Designing an antibody Fv against a DJ-1/PfpI domain-containing protein from Agaricomycetes

Target sequence: MSTRKNVLFVFTSVDKNLLGNPSGWYLPEGAHPYYVLSPKHNITFASPKGPNPPVDSVSIDQFKDDDECVKFLGDSVAQKFLAEAKKLSDVNAKDYDAVLYVGGCITPRFPVHKRLEAEQASLNGFF

Starting antibody: VH: QVQLQQPGAELVKPGTSMKLSCKASGYDFYIYSMHWVKQRPGQGLEWIGMIAPRLGYIKYNENFKSKATLTVDKSSSTAYMQFSSLTSEDSAVYYCVRLDLSVNPDEKVEDYWGQGTTLTVSS VL: DIVLTQSPASLAVSLGQRATISCRASESLTDGKDTRFHWYQQKPGQPPKLLIFRGSTLDSGIPVRFSGSGSRTDFTLTINPVEADDVATYYCHQFFVLPPTFGSGTKLEIK

Computed backbone of the complex, before any changes:
């Protein structure tokens, strides 16, 4: 039996890729680990811009029959966490035991304005 | 205080199209999914589908995919269900319901039901 | 689709006695952590009213004479003692797997 940990989910705030096409955080990358971790731990959502991090709309269609993804979209607790996501600059890494990054499409080398910088600015003491 | 306002009754002719409304108040309309349930006398309760307003996701019961279209108007916090071509089998009470898909066993489950719209399809 | 089989379809019980209503699911309604099985009461002309959620937890304001038990596929609603205000139709409901489904209902009457 383990102690409940404080786990931070950091969502991308990027809503378009370099080609100008819609982008955002990938639905199962948020939904699946949320349901693994939330029964056992305290979950907090954050993003570089804070509230309402943009979901990848293509991933909603791709996972329309995935039970956990559908549940996440209708889960008031998860949706409230997204709507009230903390601005990453307001987050103190010392308050959290672990960080999970929920990114957009994992593709070769988009120039990433602030996302990589936020990740690399190091939530020290995690992982 | 959470309220879901529905028209009380509608009388329509077969073959027409109809749009039922459900005006929500007293909560953040974008956070909770809206569900629709059909109840015919003696037939029990059937789930029609859901719409998640924040992200625009819609899931239909397969039995209702060709019959109903779910939409929302976010600016007025109103959910709609539109029927295609009504038949007498569509006569029923229709509820909108704020249901929650949250799976946290420590959280209180709350649902809120509209009073229902009694739809009568008669020639 | 998960079928919920309710029994009995109707039930007549004397005031002050125990009423027992059963609901059996065609598949397990739990993964060990989440049990999305609920009991509703419906009186004529009214929408269904939540009585018990997650199999056994009473909703706010519901008298303790209502209780829910069971797990996985077999669930029971117990009313003890039955009072006149309990005349209604009772539905079980699962929201564990889409589409959500309801039992066919049990009409409770006072004999």
């Amino acid at each position: 039996m383990s102690t409940r940990k404080n786990v931070l989910f950091v969502f991308t705030s990027v809503d378009k890729n370099l080609l100008g096409n819609p982008s955002g955080w990938y639905l199962p990358e948020g939904a699946h680990p949320y349901y693994v971790l939330s029964p056992k731990h305290n979950i907090t959502f954050a993003s570089p811009k804070g509230p309402n991090p943009p979901v990848d709309s293509v991933s909603i269609d791709q996972f329309k029959d995935d039970d956990e993804c559908v549940k996440f979209l209708g889960d008031s607790v998860a949706q409230k966490f997204l709507a009230e996501a903390k601005k990453l600059s307001d987050v103190n890494a010392k308050d959290y035991d672990a960080v999970l990054y929920v990114g957009g499409c994992i593709t070769p080398r988009f120039p990433v304005h602030k996302r990589l910088e936020a990740e690399q600015a190091s939530l020290n003491g995690f992982f | 205080q959470v309220q879901l306002q529905q028209p009380g009754a509608e009388l329509v002719k077969p073959g027409t199209s109809m749009k039922l409304s459900c005006k929500a108040s007293g909560y953040d309309f974008y956070i909770y999914s809206m569900h629709w349930v059909k109840q015919r006398p003696g037939q029990g309760l059937e789930w029609i589908g859901m719409i998640a307003p924040r992200l625009g996701y819609i899931k239909y019961n397969e039995n209702f995919k060709s019959k109903a279209t779910l939409t929302v108007d976010k600016s007025s916090s109103t959910a709609y269900m539109q029927f295609s071509s009504l038949t007498s089998e569509d006569s029923a009470v229709y509820y909108c319901v704020r249901l929650d898909l949250s799976v946290n066993p420590d959280e209180k489950v709350e649902d809120y039901w509209g009073q229902g719209t009694t739809l009568t399809v008669s020639s | 689709d998960i079928v919920l089989t309710q029994s009995p379809a109707s039930l007549a019980v004397s005031l002050g006695q125990r009423a027992t209503i059963s609901c059996r699911a065609s598949e397990s309604l739990t993964d060990g952590k989440d049990t999305r099985f609920h009991w509703y009461q419906q009186k004529p002309g009214q929408p269904p009213k939540l009585l018990i959620f997650r199999g056994s937890t009473l909703d706010s304001g519901i008298p303790v004479r209502f209780s829910g038990s069971g797990s996985r596929t077999d669930f029971t609603l117990t009313i003890n003692p039955v009072e006149a205000d309990d005349v209604a139709t009772y539905y079980c409901h699962q929201f564990f797997v889409l589409p959500p489904t309801f039992g066919s209902g049990t009409k409770l009457e006072i004999k």

The site on the target is largely helical, taking in Tyr35, Ile60 and the stretch from Val70 to Lys80, with loop residues such as Val55, Lys64 and Asp65 alongside. It offers both hydrophobic and charged side chains. Every structure and binding effect described here is computed, and none is measured.

HC and LC mark the antibody's heavy and light chains, each numbered sequentially. Each mutant is made from, and compared with, the best design so far, called the parent.

1. What happens when HC S33A, D100P and S102D are combined? Computed binding goes down sharply, and the mutant has no reliable pose. In the parent, HC Asp100 in CDR-H3 hydrogen-bonds to both the side chain and backbone of target Ser76, which a proline side chain cannot do. HC Asp102 would also bring negative charge near target Asp75. Either could contribute, but neither is tested separately.

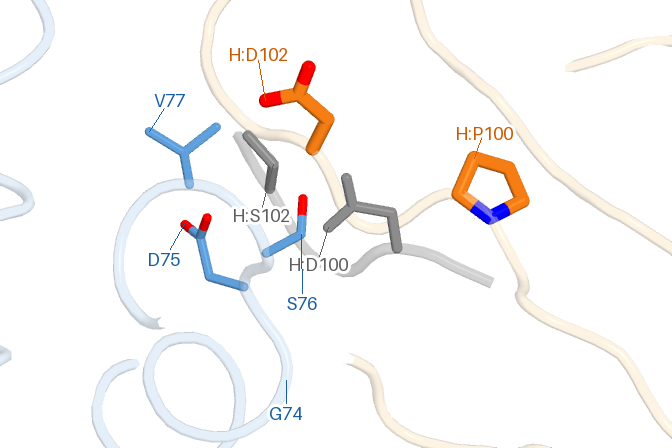
HC D100P and S102D, laid onto the parent's pose near target Asp75, Ser76 and Val77, with old side chains gray, new ones orange and target residues blue. Here and below, any dashes link polar atoms that lie close in one sampled model; only those that persist from model to model count as bonds in the text.

2. How does the antibody fare with HC A52E, L55V and S102G? The set is predicted to be strongly deleterious, and its placement on the target is uncertain. In the parent's CDR-H2, HC Ala52 rests against target Leu73, while HC Leu55 meets target Val55 and Leu73. Adding a charge and shortening a side chain may both suit this hydrophobic patch poorly.

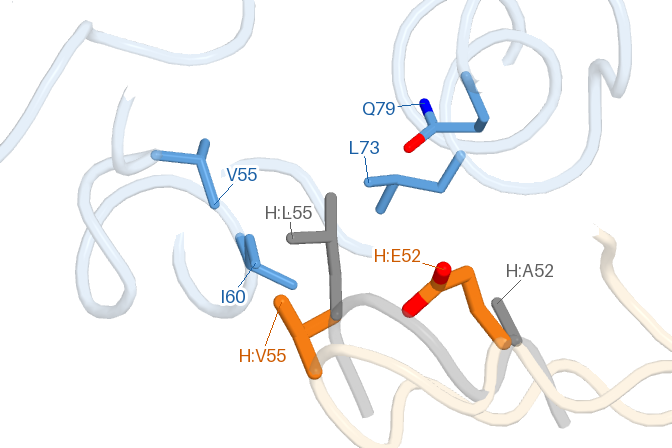
HC L55V and A52E beside target Val55, Ile60 and Leu73.

3. What do HC S33N and M50I do together? They are expected to reduce affinity greatly, again without a dependable pose. Both original residues only graze target Gly74, so lost contacts explain little. The larger asparagine or the branched isoleucine might fit badly so close to the target's backbone.

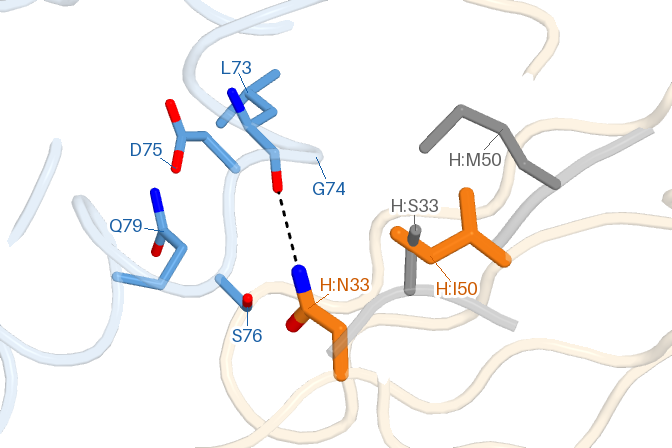
HC S33N and M50I near target Leu73, Gly74 and Asp75.

4. What about HC S33G with D100E? Computed binding goes down, and the model cannot place the mutant with confidence. Glycine removes a side chain bordering target Gly74, while glutamate lengthens the acid that bonds to target Ser76. Their effects cannot be separated, so the starting antibody remains the parent.

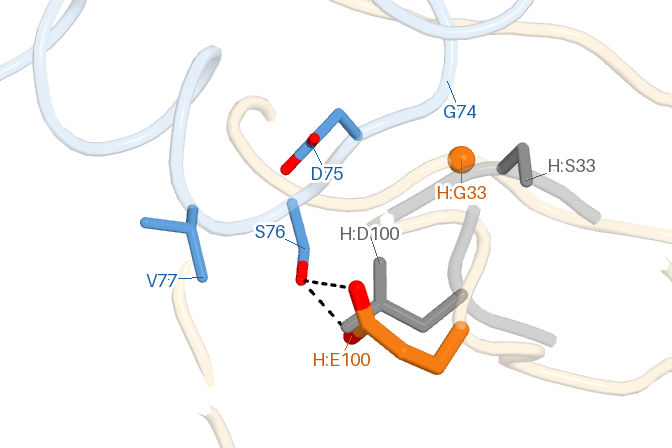
HC D100E and S33G near target Gly74, Asp75 and Ser76.

5. How do HC L55Y and Y57F affect binding? The pair is expected to enhance affinity and is carried forward. HC Tyr55 keeps the leucine's contacts with target Val55 and Leu73, extends to Ile60 and Gln79, and hydrogen-bonds to Gln79. HC Phe57 still lies against target Ile60, Lys64, Val70 and Leu73. It gives up the tyrosine's bond to the target Lys64 backbone, but HC Lys59 now makes one. LC Leu98 also gains contact with target Asp67. Fuller coverage of the hydrophobic patch is a plausible reason for the gain.

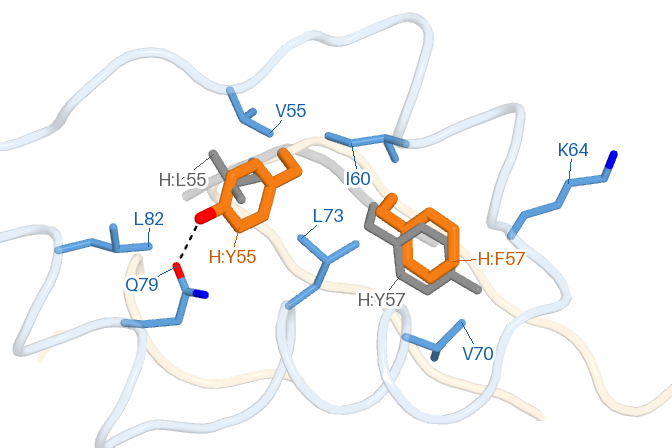
HC L55Y and Y57F among target Val55, Ile60, Lys64, Val70, Leu73 and Gln79.

6. Does HC P105T, in CDR-H3, make a difference? It is predicted to be beneficial, and this mutant becomes the parent. Neither proline nor threonine touches the target consistently, so contacts do not explain the result. Removing proline's backbone constraint may let the loop settle differently.

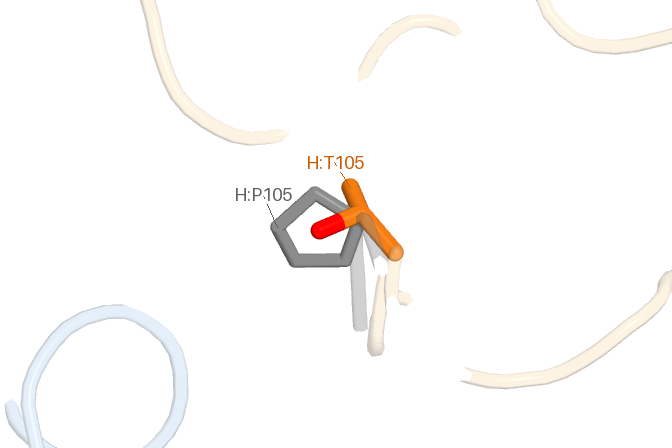
HC P105T, with no target residue close enough to be drawn.

7. What follows from HC I31K, in CDR-H1? Computed binding goes down. The isoleucine nestles against target Ser76, Gln79 and Lys80, whereas lysine merely brushes Gln79 and Ala83. Neighboring HC Tyr32 also loses its hydrogen bond to target Lys80. A flexible, positive side chain probably fits poorly beside that target lysine.

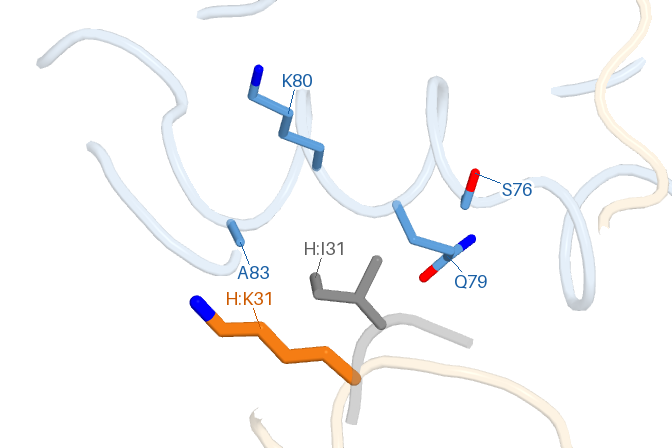
HC I31K near target Ser76, Gln79, Lys80 and Ala83.

8. What is the effect of HC N104Y? The substitution is predicted to be neutral and is not kept. The asparagine in CDR-H3 hardly reaches target Val77, while tyrosine lies against target Tyr34, Ser38 and Val77 and hydrogen-bonds to Tyr34. Additional contacts do not always improve a prediction.

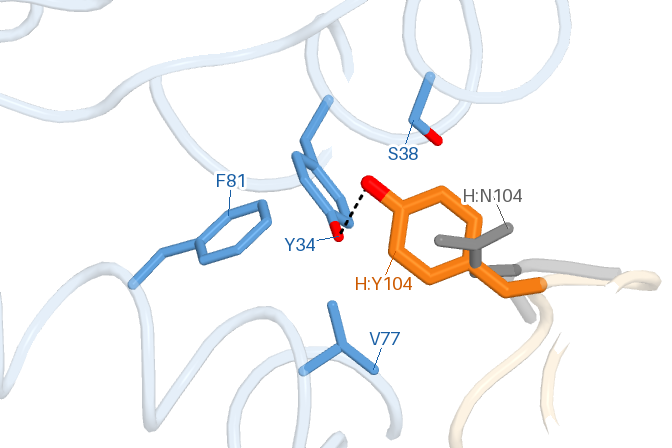
HC N104Y with target Tyr34, Ser38, Val77 and Phe81.

9. How does HC L101G fare alongside LC D34I and F96Y? The combination is expected to reduce affinity. HC Leu101 covers target Lys71 and Gly74 and makes a backbone-to-backbone bond with Gly74; glycine has only a backbone bond to target Lys71. LC Ile34 picks up target Pro39, and LC Tyr96 preserves its position's backbone bond to target Lys71. Despite small gains elsewhere, HC Ile31 and Tyr32 lose contacts. The missing leucine is a likely contributor, though it is not isolated.

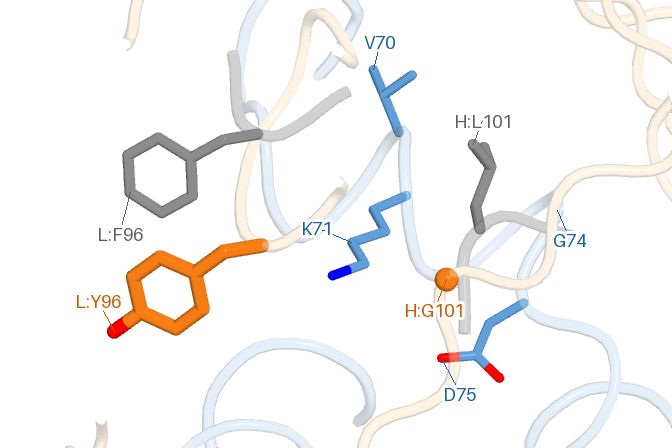
HC L101G and LC F96Y near target Val70, Lys71 and Gly74.

10. What results from HC Y55F and F57L plus LC D34Y? This mutant is predicted to be deleterious. Both HC positions keep their packing partners, but HC Phe55 lacks the hydroxyl that bonds to target Gln79. LC Tyr34 reaches target Pro39, while HC Ile31 loses its hold on target Ser76, Gln79 and Lys80. These losses may outweigh the new packing, although no single substitution can be blamed.

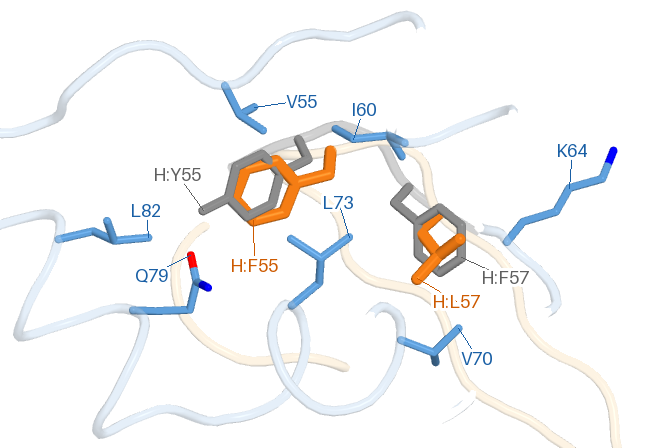
HC Y55F and F57L among target Val55, Ile60, Val70, Leu73 and Gln79.

11. And HC A52Q and D100E with LC L98F? Computed binding goes up, and all three pass into the new parent. HC Gln52 hydrogen-bonds to the backbone of target Leu73, which alanine scarcely touches. HC Glu100 retains both bonds to target Ser76 and remains near the like charge of target Asp75. In CDR-L3, LC Phe98 keeps the contacts with target Asp67 and Val70 and adds Lys71. HC Ser102 gains packing against target Val77, though HC Leu101 loses its backbone bond to target Gly74. The credit belongs to the set, but D100E, also present in mutant 4, appears tolerable in this setting.

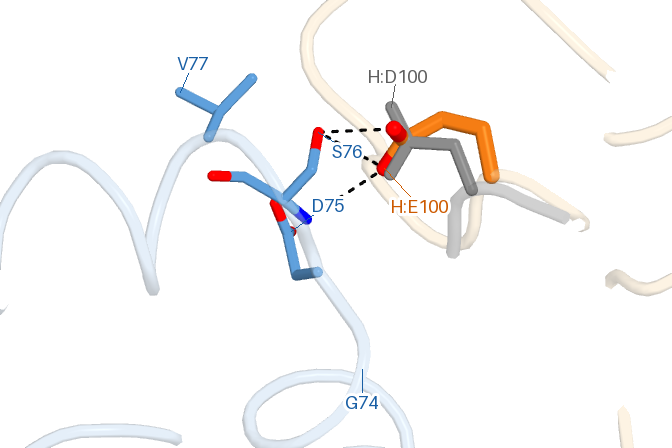
HC D100E beside target Gly74, Asp75, Ser76 and Val77.

12. What does HC Y32N do in CDR-H1? It is expected to reduce affinity. The tyrosine leans on target Ser76 and hydrogen-bonds to target Lys80, whereas asparagine just skims Ser76. HC Ile31 loses its contact with that serine too. The shorter side chain apparently cannot supply both packing and reach.

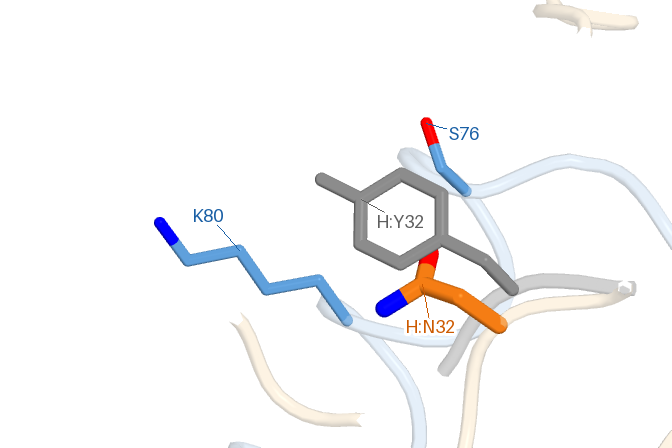
HC Y32N beside target Ser76 and Lys80.

13. Does HC R54K, in CDR-H2, change anything? Computed binding stays about level, and the parent is retained. Arginine has only marginal contact with target Asn52 and Gln79, and lysine forms a hydrogen bond to Asn52. Either positive side chain seems acceptable at this edge of the site.

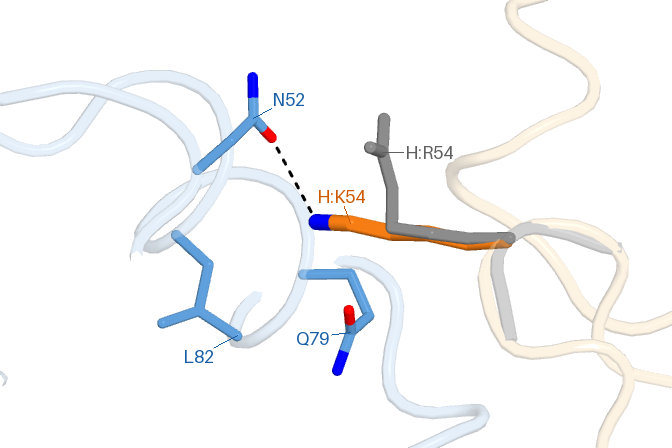
HC R54K near target Asn52, Gln79 and Leu82.

14. How do HC S102F and N104Y perform as a pair? They are predicted to be deleterious. HC Ser102 hydrogen-bonds to target Asp75 and sits against Val77, but phenylalanine loses both and meets target Lys71. HC Tyr104 reaches target Pro39, while LC Lys33 loses that contact and HC Val103 trades target Tyr35 for Val77. Since N104Y alone is predicted to be neutral in an earlier parent, suspicion falls on S102F.

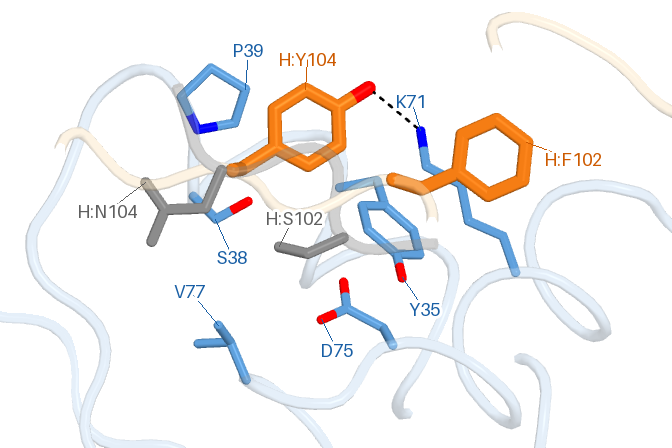
HC S102F and N104Y near target Tyr35, Pro39, Lys71, Asp75 and Val77.

15. What comes of combining HC S33A, R54K and S102F? Computed binding goes down. HC Ala33 and Lys54 touch the target only lightly, like the residues they replace, and HC Phe102 finds no steady partner. The serine's bond to target Asp75 disappears, as does the packing of HC Ile31. R54K alone changes little, which points toward the other two substitutions.

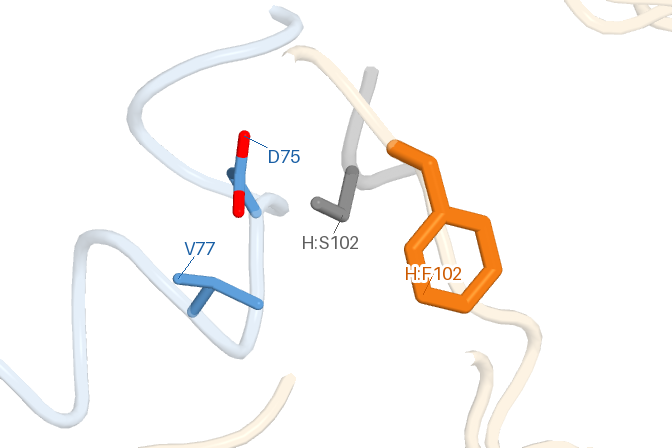
HC S102F near target Asp75 and Val77.

16. What does HC S102F do by itself? It is expected to reduce affinity, so the parent stands. The ring lies against target Lys71 and Asp75 but cannot replace the serine's hydrogen bond. HC Glu100 moves away from the charge of target Asp75 yet loses its bond to the Ser76 backbone, and LC Lys33 leaves target Pro39. All three Phe102 mutants lose the serine's contacts, suggesting that a small hydrogen-bond donor suits this position.

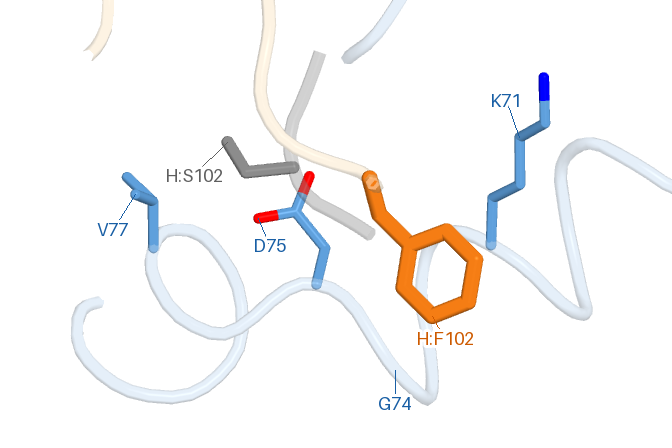
HC S102F among target Lys71, Gly74, Asp75 and Val77.

The best design overall is mutant 11, carrying HC A52Q, L55Y, Y57F, D100E and P105T with LC L98F. Its modelled interface is confident, and its predicted binding is far better than that of the starting antibody.

Final antibody: VH: QVQLQQPGAELVKPGTSMKLSCKASGYDFYIYSMHWVKQRPGQGLEWIGMIQPRYGFIKYNENFKSKATLTVDKSSSTAYMQFSSLTSEDSAVYYCVRLELSVNTDEKVEDYWGQGTTLTVSS VL: DIVLTQSPASLAVSLGQRATISCRASESLTDGKDTRFHWYQQKPGQPPKLLIFRGSTLDSGIPVRFSGSGSRTDFTLTINPVEADDVATYYCHQFFVFPPTFGSGTKLEIK

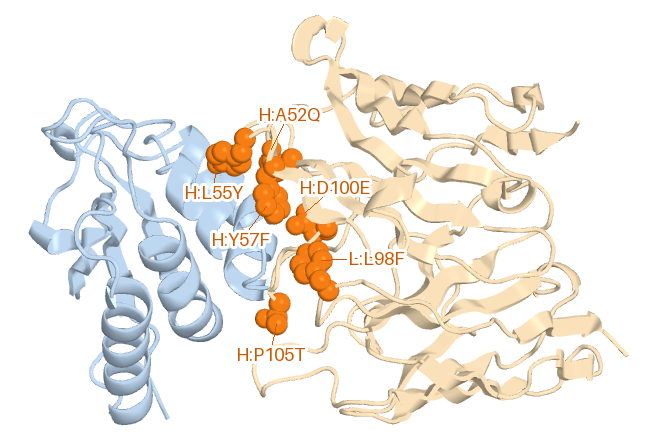
The final complex, with the target pale blue, the antibody pale orange and side chains that differ from the start shown as orange spheres.

What does this target want from a binder? The predictions favor aromatic cover for target Val55, Ile60, Val70 and Leu73, supplied by HC Tyr55 and Phe57, with the tyrosine hydroxyl reaching target Gln79. HC Gln52, Leu101 and LC Phe98 line the target helix from Asp67 to Gly74, and HC Lys59 pairs with target Asp65, although none is tested alone. Around target Ser76 and Lys80, the predictions favor hydrophobic HC Ile31, the long reach of HC Tyr32 and an acid at HC position 100. They also favor small, polar HC Ser102 facing target Asp75, and threonine over proline at HC position 105.

The substitutions most clearly disfavored are lysine at HC position 31, asparagine at 32 and phenylalanine at 102. Changes at HC Ser33 call for caution, since every mutant carrying one fares worse, though always with other substitutions present. Extra contacts at the rim, from HC positions 54 and 104, bring no predicted gain on their own.